Design review of a nanobody against an OmpA family protein

Target, an OmpA family protein from an unclassified Mesorhizobium: MVIHFGTGSSTILPKDREVLDQASRAFNEGKPQVMIVAGSADRAGTPAQNLLLSQRRATAVLKALLDRGLPVDRFQVLAKGETELAVPTEEGIAEPENRRVEITWR

Starting nanobody (VHH), numbered sequentially along the chain: QVQLQESGGGLVQAGGSLKLSCTASGLTGSISYKGWFRQIARKKREFVASIDADDGKTNYLDSVKGRFIISRDDAKNTLYLQMNSLKPEDTAVYYCAALLELPGGDVQFYRLYWGQGTQVTVSS

This is the structural model for those sequences.
Amino acid sequence: MVIHFGTGSSTILPKDREVLDQASRAFNEGKPQVMIVAGSADRAGTPAQNLLLSQRRATAVLKALLDRGLPVDRFQVLAKGETELAVPTEEGIAEPENRRVEITWR
Amino acid sequence: QVQLQESGGGLVQAGGSLKLSCTASGLTGSISYKGWFRQIARKKREFVASIDADDGKTNYLDSVKGRFIISRDDAKNTLYLQMNSLKPEDTAVYYCAALLELPGGDVQFYRLYWGQGTQVTVSS
Repeated sequence: MVIHFGTGSSTILPKDREVLDQASRAFNEGKPQVMIVAGSADRAGTPAQNLLLSQRRATAVLKALLDRGLPVDRFQVLAKGETELAVPTEEGIAEPENRRVEITWR
Repeated sequence: QVQLQESGGGLVQAGGSLKLSCTASGLTGSISYKGWFRQIARKKREFVASIDADDGKTNYLDSVKGRFIISRDDAKNTLYLQMNSLKPEDTAVYYCAALLELPGGDVQFYRLYWGQGTQVTVSS
């Protein structure tokens, strides 16, 4: 499950609330032991800035999911920065598909 | 060992107020999120209110918004829930929760810790 972000932003938009609700339902059904939240940035900006931004995106999503009540108490946060792109791009290229948080669990 | 201790629960008549407290001890990392949850008899534990430890942003369950106020005192490691205009439907065991970043290596691990709960009973 994936949430996308605006350039330089870690704000979760109202339209993404449905994705958070889907994730919450899936957790209640699957009863996972660990939730994994992985943040990413596109290649607009420096690698250091994008690492921090990806971390802020991931933690924002985690906190929003906690507000929905989860049956799990262990979490792993991955800050990928501009590595492992969903859509390969050259340095400096903005790409909406790469500005994302992926929610998985085990 | 991380411990969360709730207090301030009790019996109150409808329309009344209570203030819950939750004090954290034994912290081994930084707190990134604090919240109140409740369990109404024979139902799942539900979210009530939260405060982001980094920017102080709050969120509330719709049915308590405007009646309940979450606050904190970071110097005392204490989280509060001011509950006003209480209704019989608010009767539940109230739990505090804190999300802590665990000390570790390259991957950030977080764990949600829970208190023991405090009973709030609102009579007609």

All structures here were modelled, and every effect on binding is a prediction rather than a measurement.

1. The first substitution was Phe109→Leu in the binder's CDR3, where the ring had rested against target Gln76. It was predicted to be harmless but no improvement, and the starting design remained the baseline. Leucine made the same contact, suggesting that this spot on the target's strand did not require an aromatic ring.

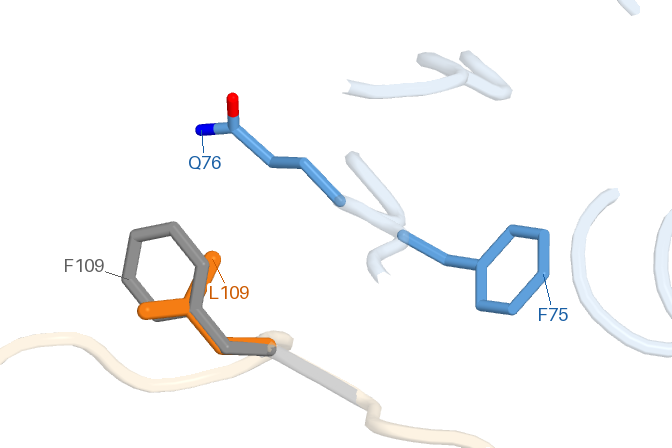
Phe109→Leu beside target Phe75 and Gln76, with the old side chain gray, the new one orange and target residues blue. Each close-up shows one of several predicted models, with close polar atoms joined by dashes; the discussion ignores those that don't recur across predictions.

2. Tyr33→Asp/Ser50→Gly changed CDR1 and CDR2 residues that both hydrogen-bonded to target Asp67; the tyrosine also lay against target Lys63 and Leu66. The variant ranked far lower and was dropped. Asp33 only grazed target Thr59, Gly50 had no lasting contact, and the binder shifted, losing further contacts with Lys63 and Asp67 while gaining others. Removing hydrogen-bond donors and adding an acid near Asp67 probably unsettled this patch, though the substitutions were not tested separately.

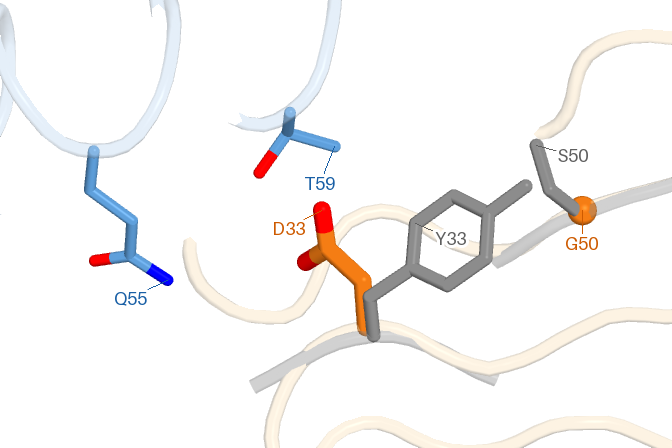
Tyr33→Asp/Ser50→Gly with target Gln55 and Thr59, the old binder overlaid on the new pose.

3. Asp52→Thr/Asn59→Gln/Tyr110→Gly spanned CDR2 and CDR3. Asp52 had formed a salt bridge with target Lys63, and Asn59 a hydrogen bond with target Asp67. Tyr110 had covered target Leu62, Phe75 and Val77, its backbone bonded to that of Phe75. The result was far inferior by the score and was rejected. No reliable binding pose emerged, so new contacts could not be read. Lost charge pairing, lost packing and the flexibility of glycine were all plausible causes.

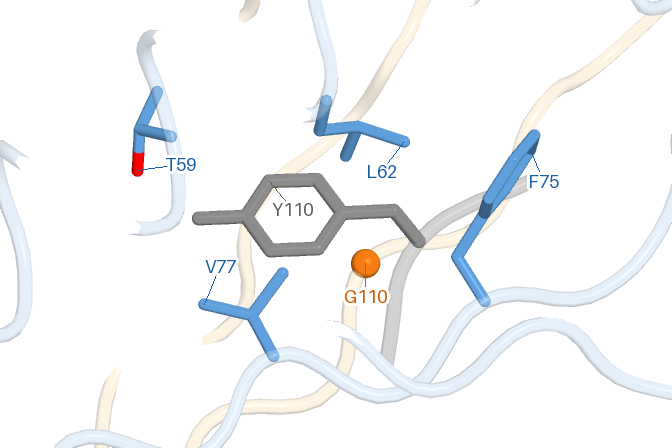
Tyr110→Gly with target Thr59, Leu62, Phe75 and Val77.

4. Ser50→Glu replaced the small CDR2 side chain that hydrogen-bonded to target Asp67. This was predicted to be very harmful, and serine stayed. The binder adopted a different pose, with Glu50 forming a salt bridge to target Lys63. A longer, negative side chain probably could not sit beside Asp67, and the new ion pair did not make up for the rearrangement.

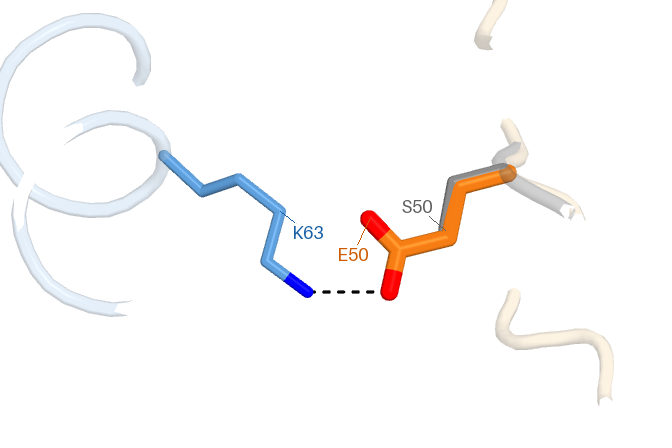
Ser50→Glu with target Lys63, the old binder overlaid on the new pose.

5. Tyr33→Trp/Asn59→Ser altered the CDR1 ring lying against target Lys63 and Leu66, along with a CDR2 amide; both hydrogen-bonded to target Asp67. The pair ranked lower and was not kept. The new residues preserved those interactions, and contacts even appeared with target Gly69 and Thr59. The contacts therefore did not explain the decline.

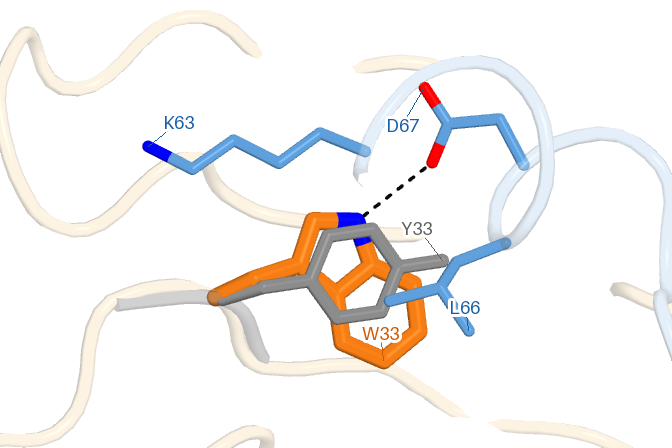
Tyr33→Trp with target Lys63, Leu66 and Asp67.

6. Pro103→Arg/Val107→Thr/Phe109→Glu lay within CDR3. Pro103 had no stable target contact, Val107 leaned on target Gln76 and Leu78, and Phe109 on Gln76. This design ranked higher and became the baseline. Arg103 found no partner, Thr107 retained the Gln76 contact, and Glu109 only brushed target Phe75 and Gln76. Since packing did not increase, polar side chains may simply have suited these sites better, but no single substitution could be credited.

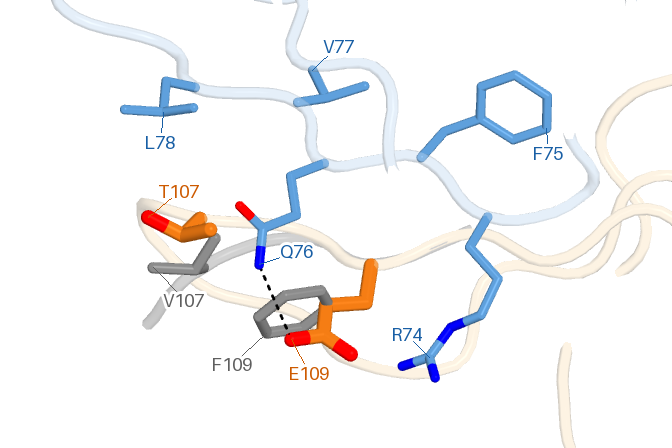
Val107→Thr/Phe109→Glu along target Arg74, Phe75, Gln76, Val77 and Leu78.

7. Next came Tyr33→His/Gln108→Asn. Tyr33 had engaged target Lys63, Leu66 and Asp67, while Gln108 in CDR3 hydrogen-bonded to target Gln55 and paired backbones with target Val77. The step was predicted to be harmful and was discarded. His33 kept its Lys63 and Asp67 contacts but lost Leu66; Asn108 kept the backbone bond but lost Gln55. Either shorter side chain may have lacked the necessary reach.

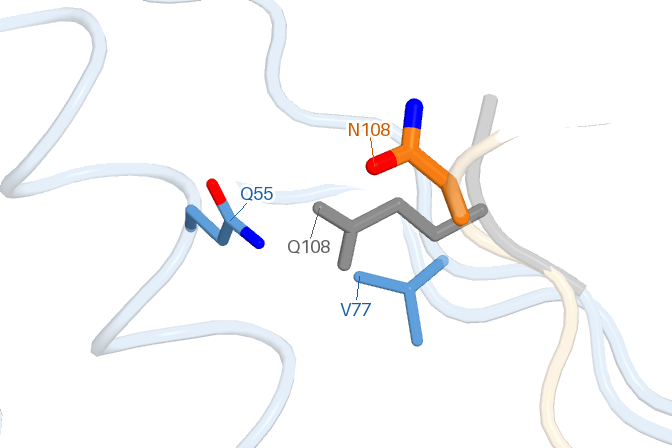
Gln108→Asn with target Gln55 and Val77.

8. Asp106→Pro changed a CDR3 residue whose backbone, in this baseline, hydrogen-bonded to that of target Ala79. The ranking was essentially unchanged, and Asp106 stayed. Proline made no persistent target contact, so the Ala79 bond apparently contributed little, or a stiffer loop offset its loss.

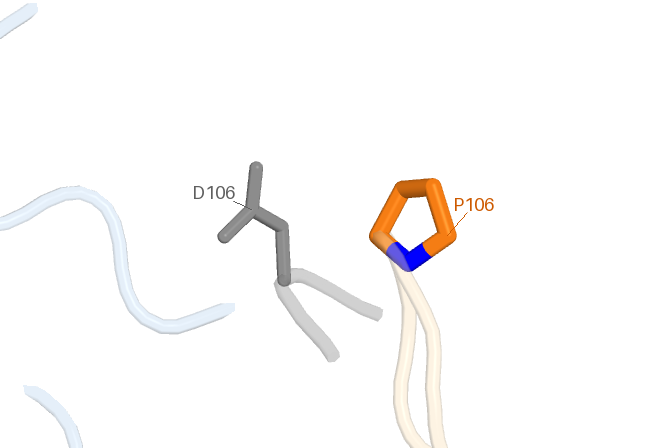
Asp106→Pro, with no target residue near enough to draw.

9. Ser32→Asp/Asp52→Tyr/Gln108→Leu involved every CDR. Ser32 had made a backbone hydrogen bond to target Lys63, Asp52 a salt bridge to the same lysine, and Gln108 bonds to target Gln55 and Val77. By the score the variant was inferior, so the baseline stood. The backbone bonds survived, Tyr52 lay against Lys63 and bonded to target Asp67, and Leu108 touched Gln55. Giving up the salt bridge or the Gln55 hydrogen bond may have outweighed these replacements.

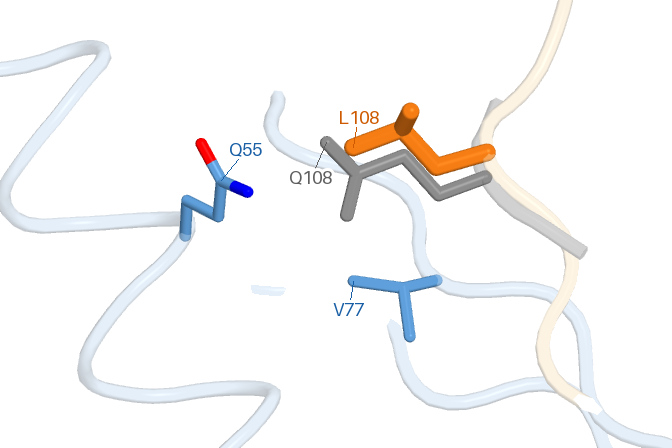
Gln108→Leu with target Gln55 and Val77.

10. Leu99→Ile reshaped a CDR3 side chain nestled against target Leu62, Leu66 and Phe75, a hydrophobic patch between helix and strand. The design ranked far lower and was set aside. It could not be placed on the target with confidence. Isoleucine matches leucine in size but branches closer to the backbone, so shape, or its effect on the base of the loop, probably mattered.

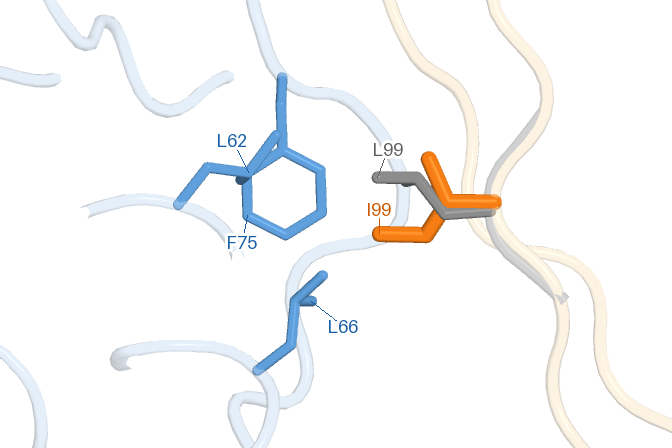
Leu99→Ile with target Leu62, Leu66 and Phe75.

11. Lys34→Leu replaced a CDR1 residue that had no consistent contact with the target. It was predicted to be helpful and entered the baseline. Leu34 also stayed off the target, but nearby binder Ser32 gained a further hydrogen bond to target Lys63. The benefit was presumably indirect: leucine may have settled CDR1, or removed an unfavorable positive charge from the neighborhood of Lys63.

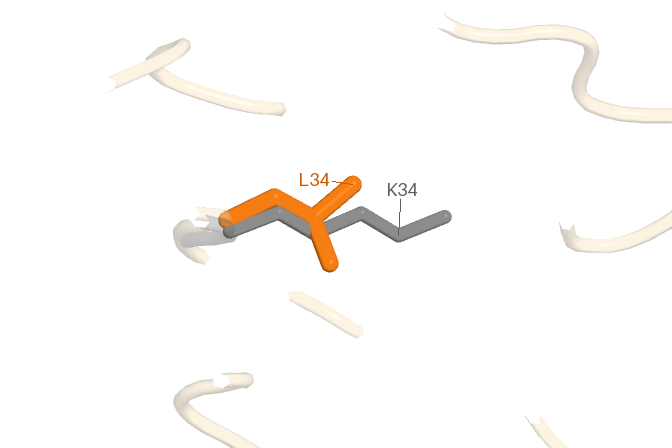
Lys34→Leu, with no target residue within drawing range.

12. Gln108→Met/Tyr110→Ile/Arg111→Lys altered the stretch of CDR3 running along the target's strand. Gln108 had bonded to target Gln55 and Val77, Tyr110 had contacted target Leu62, Phe75 and Val77, and Arg111 had lain against the similarly charged target Arg74. The combination ranked lower and was not adopted. Met108 and Ile110 kept some packing, while Lys111 lost contact. Backbone bonds to target Val77, Phe75 and Asp73 disappeared, suggesting that the strand pairing had loosened.

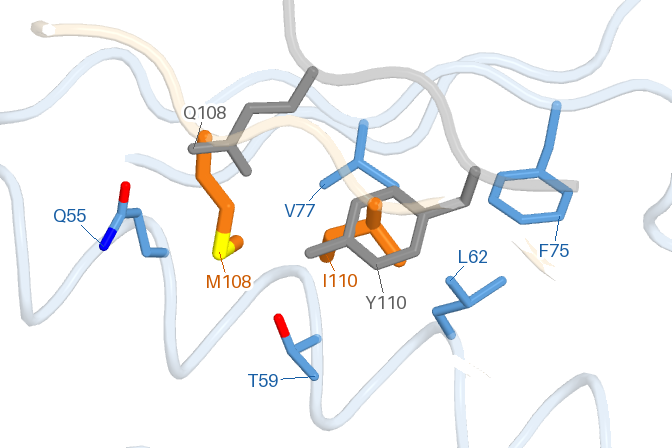
Gln108→Met/Tyr110→Ile with target Gln55, Thr59, Leu62, Phe75 and Val77.

13. Asp106→Pro was tried on the baseline containing Leu34, where the aspartate no longer held any regular target contact. The variant ranked about level and was not carried forward. Proline made no contact either, consistent with a position that contributed little directly.

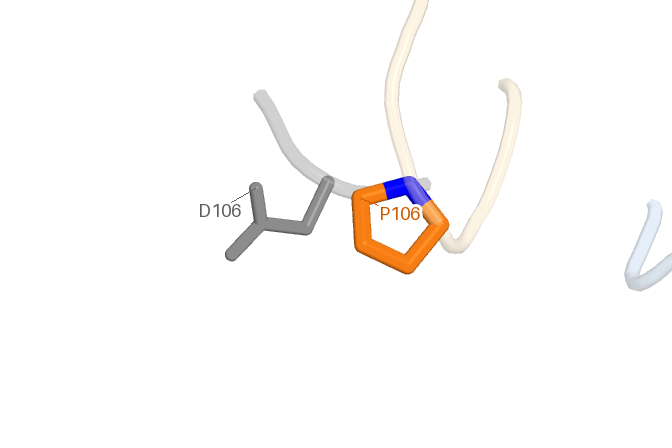
Asp106→Pro, with no target residue close enough to appear.

14. Glu101→Leu/Asp106→Pro combined that proline with another CDR3 substitution. Glu101 had only skimmed target Gln55, and Asp106 had no regular partner. The pair was superior by the score, and both joined the baseline. Leu101 made no lasting contact, Pro106 lightly brushed target Val77, Leu78 and Ala79, and binder Glu109 now rested on and hydrogen-bonded to target Gln76. Because proline alone had been neutral on the same baseline, the gain pointed to Leu101, alone or together with proline, perhaps through the shape of the loop.

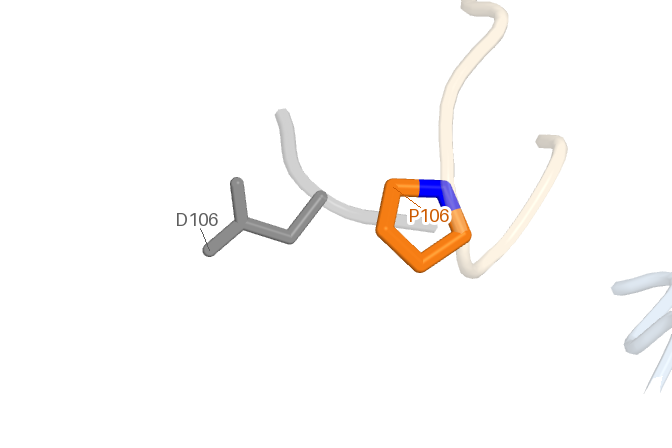
Asp106→Pro, the old binder overlaid on the new pose, with no target residue near enough to draw.

15. Tyr33→Thr/Pro106→Val/Thr107→Ser replaced the ring that engaged target Lys63, Leu66 and Asp67, the proline that skimmed the target's strand, and a threonine then touching target Gln76 and Leu78. The step was predicted to be very harmful and was rejected. Thr33 retained only Leu66, and binder Ser32 lost its bonds to Lys63. Val106 reached target Leu51 and bonded to the Ala79 backbone, while Ser107 bonded to Gln76. The losses on the helix likely outweighed these gains.

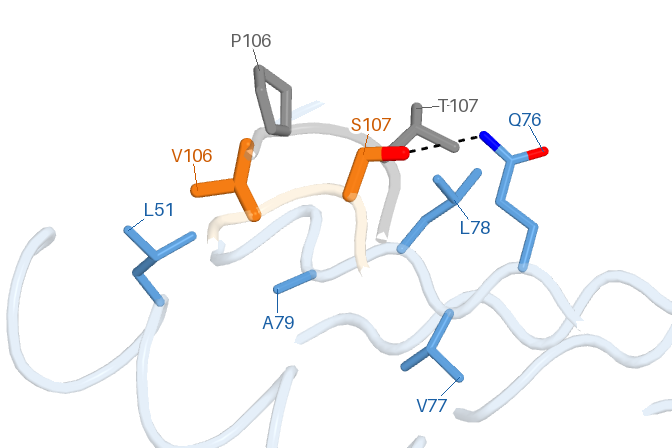
Pro106→Val/Thr107→Ser with target Leu51, Gln76, Val77, Leu78 and Ala79.

16. Tyr110→Leu exchanged the CDR3 ring then lying on target Phe75 and Val77. The substitution was predicted to be harmless, but without a gain tyrosine stayed. Leu110 preserved the backbone bond to Phe75 and the contact with Val77. Elsewhere, hydrogen bonds to target Gln55 and Gln76 gave way to a backbone bond with target Ala79 and a salt bridge with target Asp73. The ring seemed dispensable as long as the backbones remained paired.

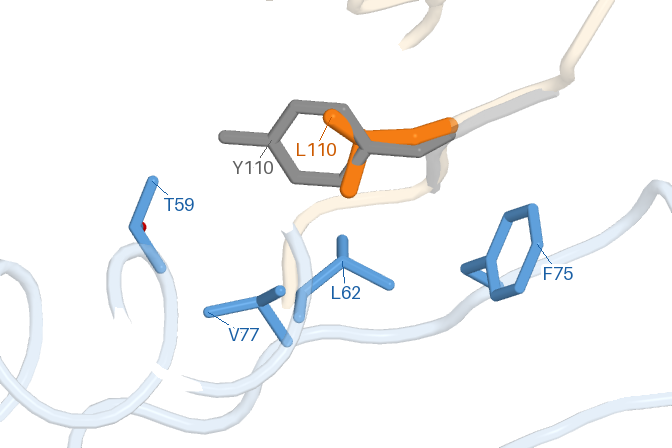
Tyr110→Leu with target Thr59, Leu62, Phe75 and Val77.

17. Ser32→Leu changed a CDR1 residue that held target Lys63 through both backbone and side-chain hydrogen bonds. It ranked far lower, and serine was retained. Leu32 kept only the backbone bond, and binder Glu109 lost its hold on target Gln76. The missing hydroxyl probably contributed, and leucine's bulk may also have disturbed how the binder sat against the helix.

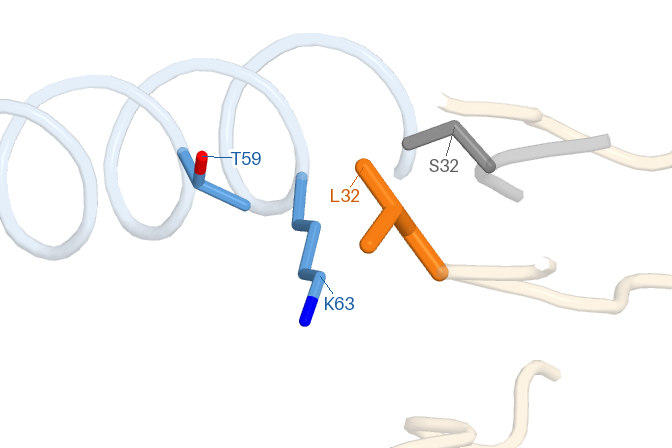
Ser32→Leu with target Thr59 and Lys63.

18. Ser32→Thr/Asp54→Met/Leu99→Phe altered the serine bonded to target Lys63, a CDR2 acid salt-bridged to that lysine, and the leucine against target Leu62, Leu66 and Phe75. Far inferior by the score, it left the baseline unchanged. Phe99 reached the same hydrophobic patch, but Thr32 scarcely met Lys63, Met54 lost contact, and binder Tyr33 came away from the lysine. A disrupted Lys63 site or crowding by the larger ring could have been responsible.

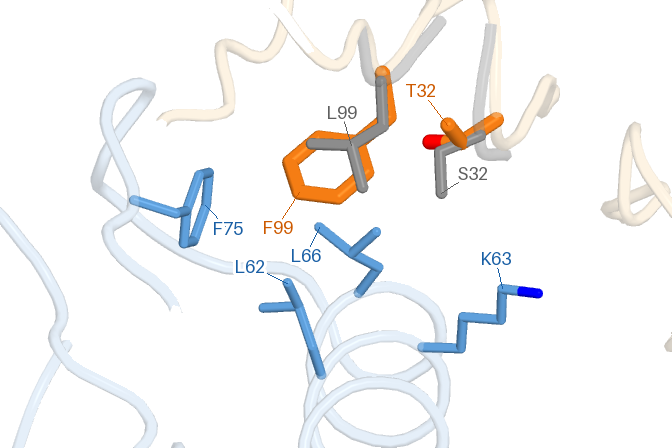
Ser32→Thr/Leu99→Phe with target Leu62, Lys63, Leu66 and Phe75.

19. Thr107→Ile replaced the CDR3 side chain resting on target Gln76 and Leu78. The ranking hardly moved, and threonine stayed. Isoleucine touched the same residues, suggesting that the site accepted a branched side chain with or without a hydroxyl.

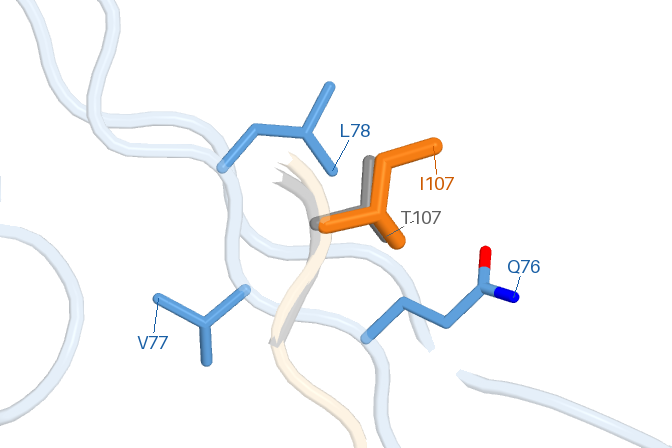
Thr107→Ile with target Gln76, Val77 and Leu78.

The best design was the baseline from step 14, carrying Lys34→Leu/Glu101→Leu/Pro103→Arg/Asp106→Pro/Val107→Thr/Phe109→Glu. It ranked far higher than the starting nanobody, and its interface was predicted with confidence.

Final sequence: QVQLQESGGGLVQAGGSLKLSCTASGLTGSISYLGWFRQIARKKREFVASIDADDGKTNYLDSVKGRFIISRDDAKNTLYLQMNSLKPEDTAVYYCAALLLLRGGPTQEYRLYWGQGTQVTVSS

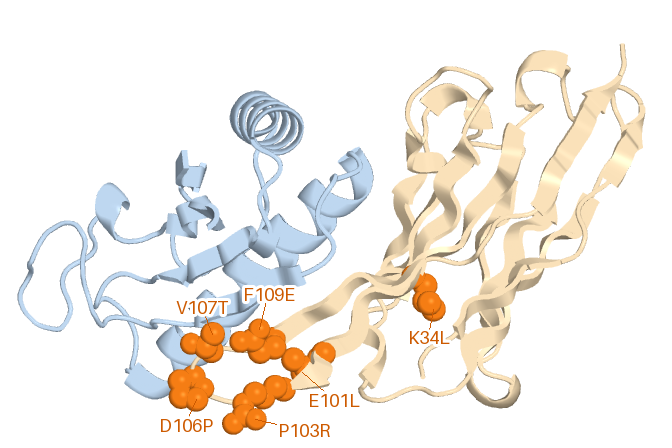
The whole final complex, with the target pale blue, the binder pale orange and side chains that differ from the start as orange spheres.

The predictions favored a binder that met target Lys63 and Asp67 on the helix with complementary polar groups. Binder Ser32 offered the lysine a small hydroxyl side chain, and Asp52 and Asp54 supplied negative charge. Binder Tyr33, Ser50 and Asn59 hydrogen-bonded to Asp67, with framework Phe47 alongside and the tyrosine ring spanning Lys63 and Leu66. Every step that altered this network ranked lower, although most changed several residues at once.

In CDR3, the predictions favored leucine at binder position 99 against target Leu62, Leu66 and Phe75, and backbone pairing of binder residues 108, 110 and 112 with target Val77, Phe75 and Asp73. Glutamine was the best-supported choice at 108, though it was never replaced alone. Other binder positions were more forgiving: 107 accepted threonine or isoleucine, 109 hydrophobic or acidic side chains, and 110 tyrosine or leucine.

The predicted gains came at the margins of the interface, including leucine in place of charged binder residues at 34 and 101. The predictions argued against a bulky hydrophobic residue at 32, an acid at 50, branching next to the backbone at 99, and combinations that removed Tyr33 or undid the strand pairing.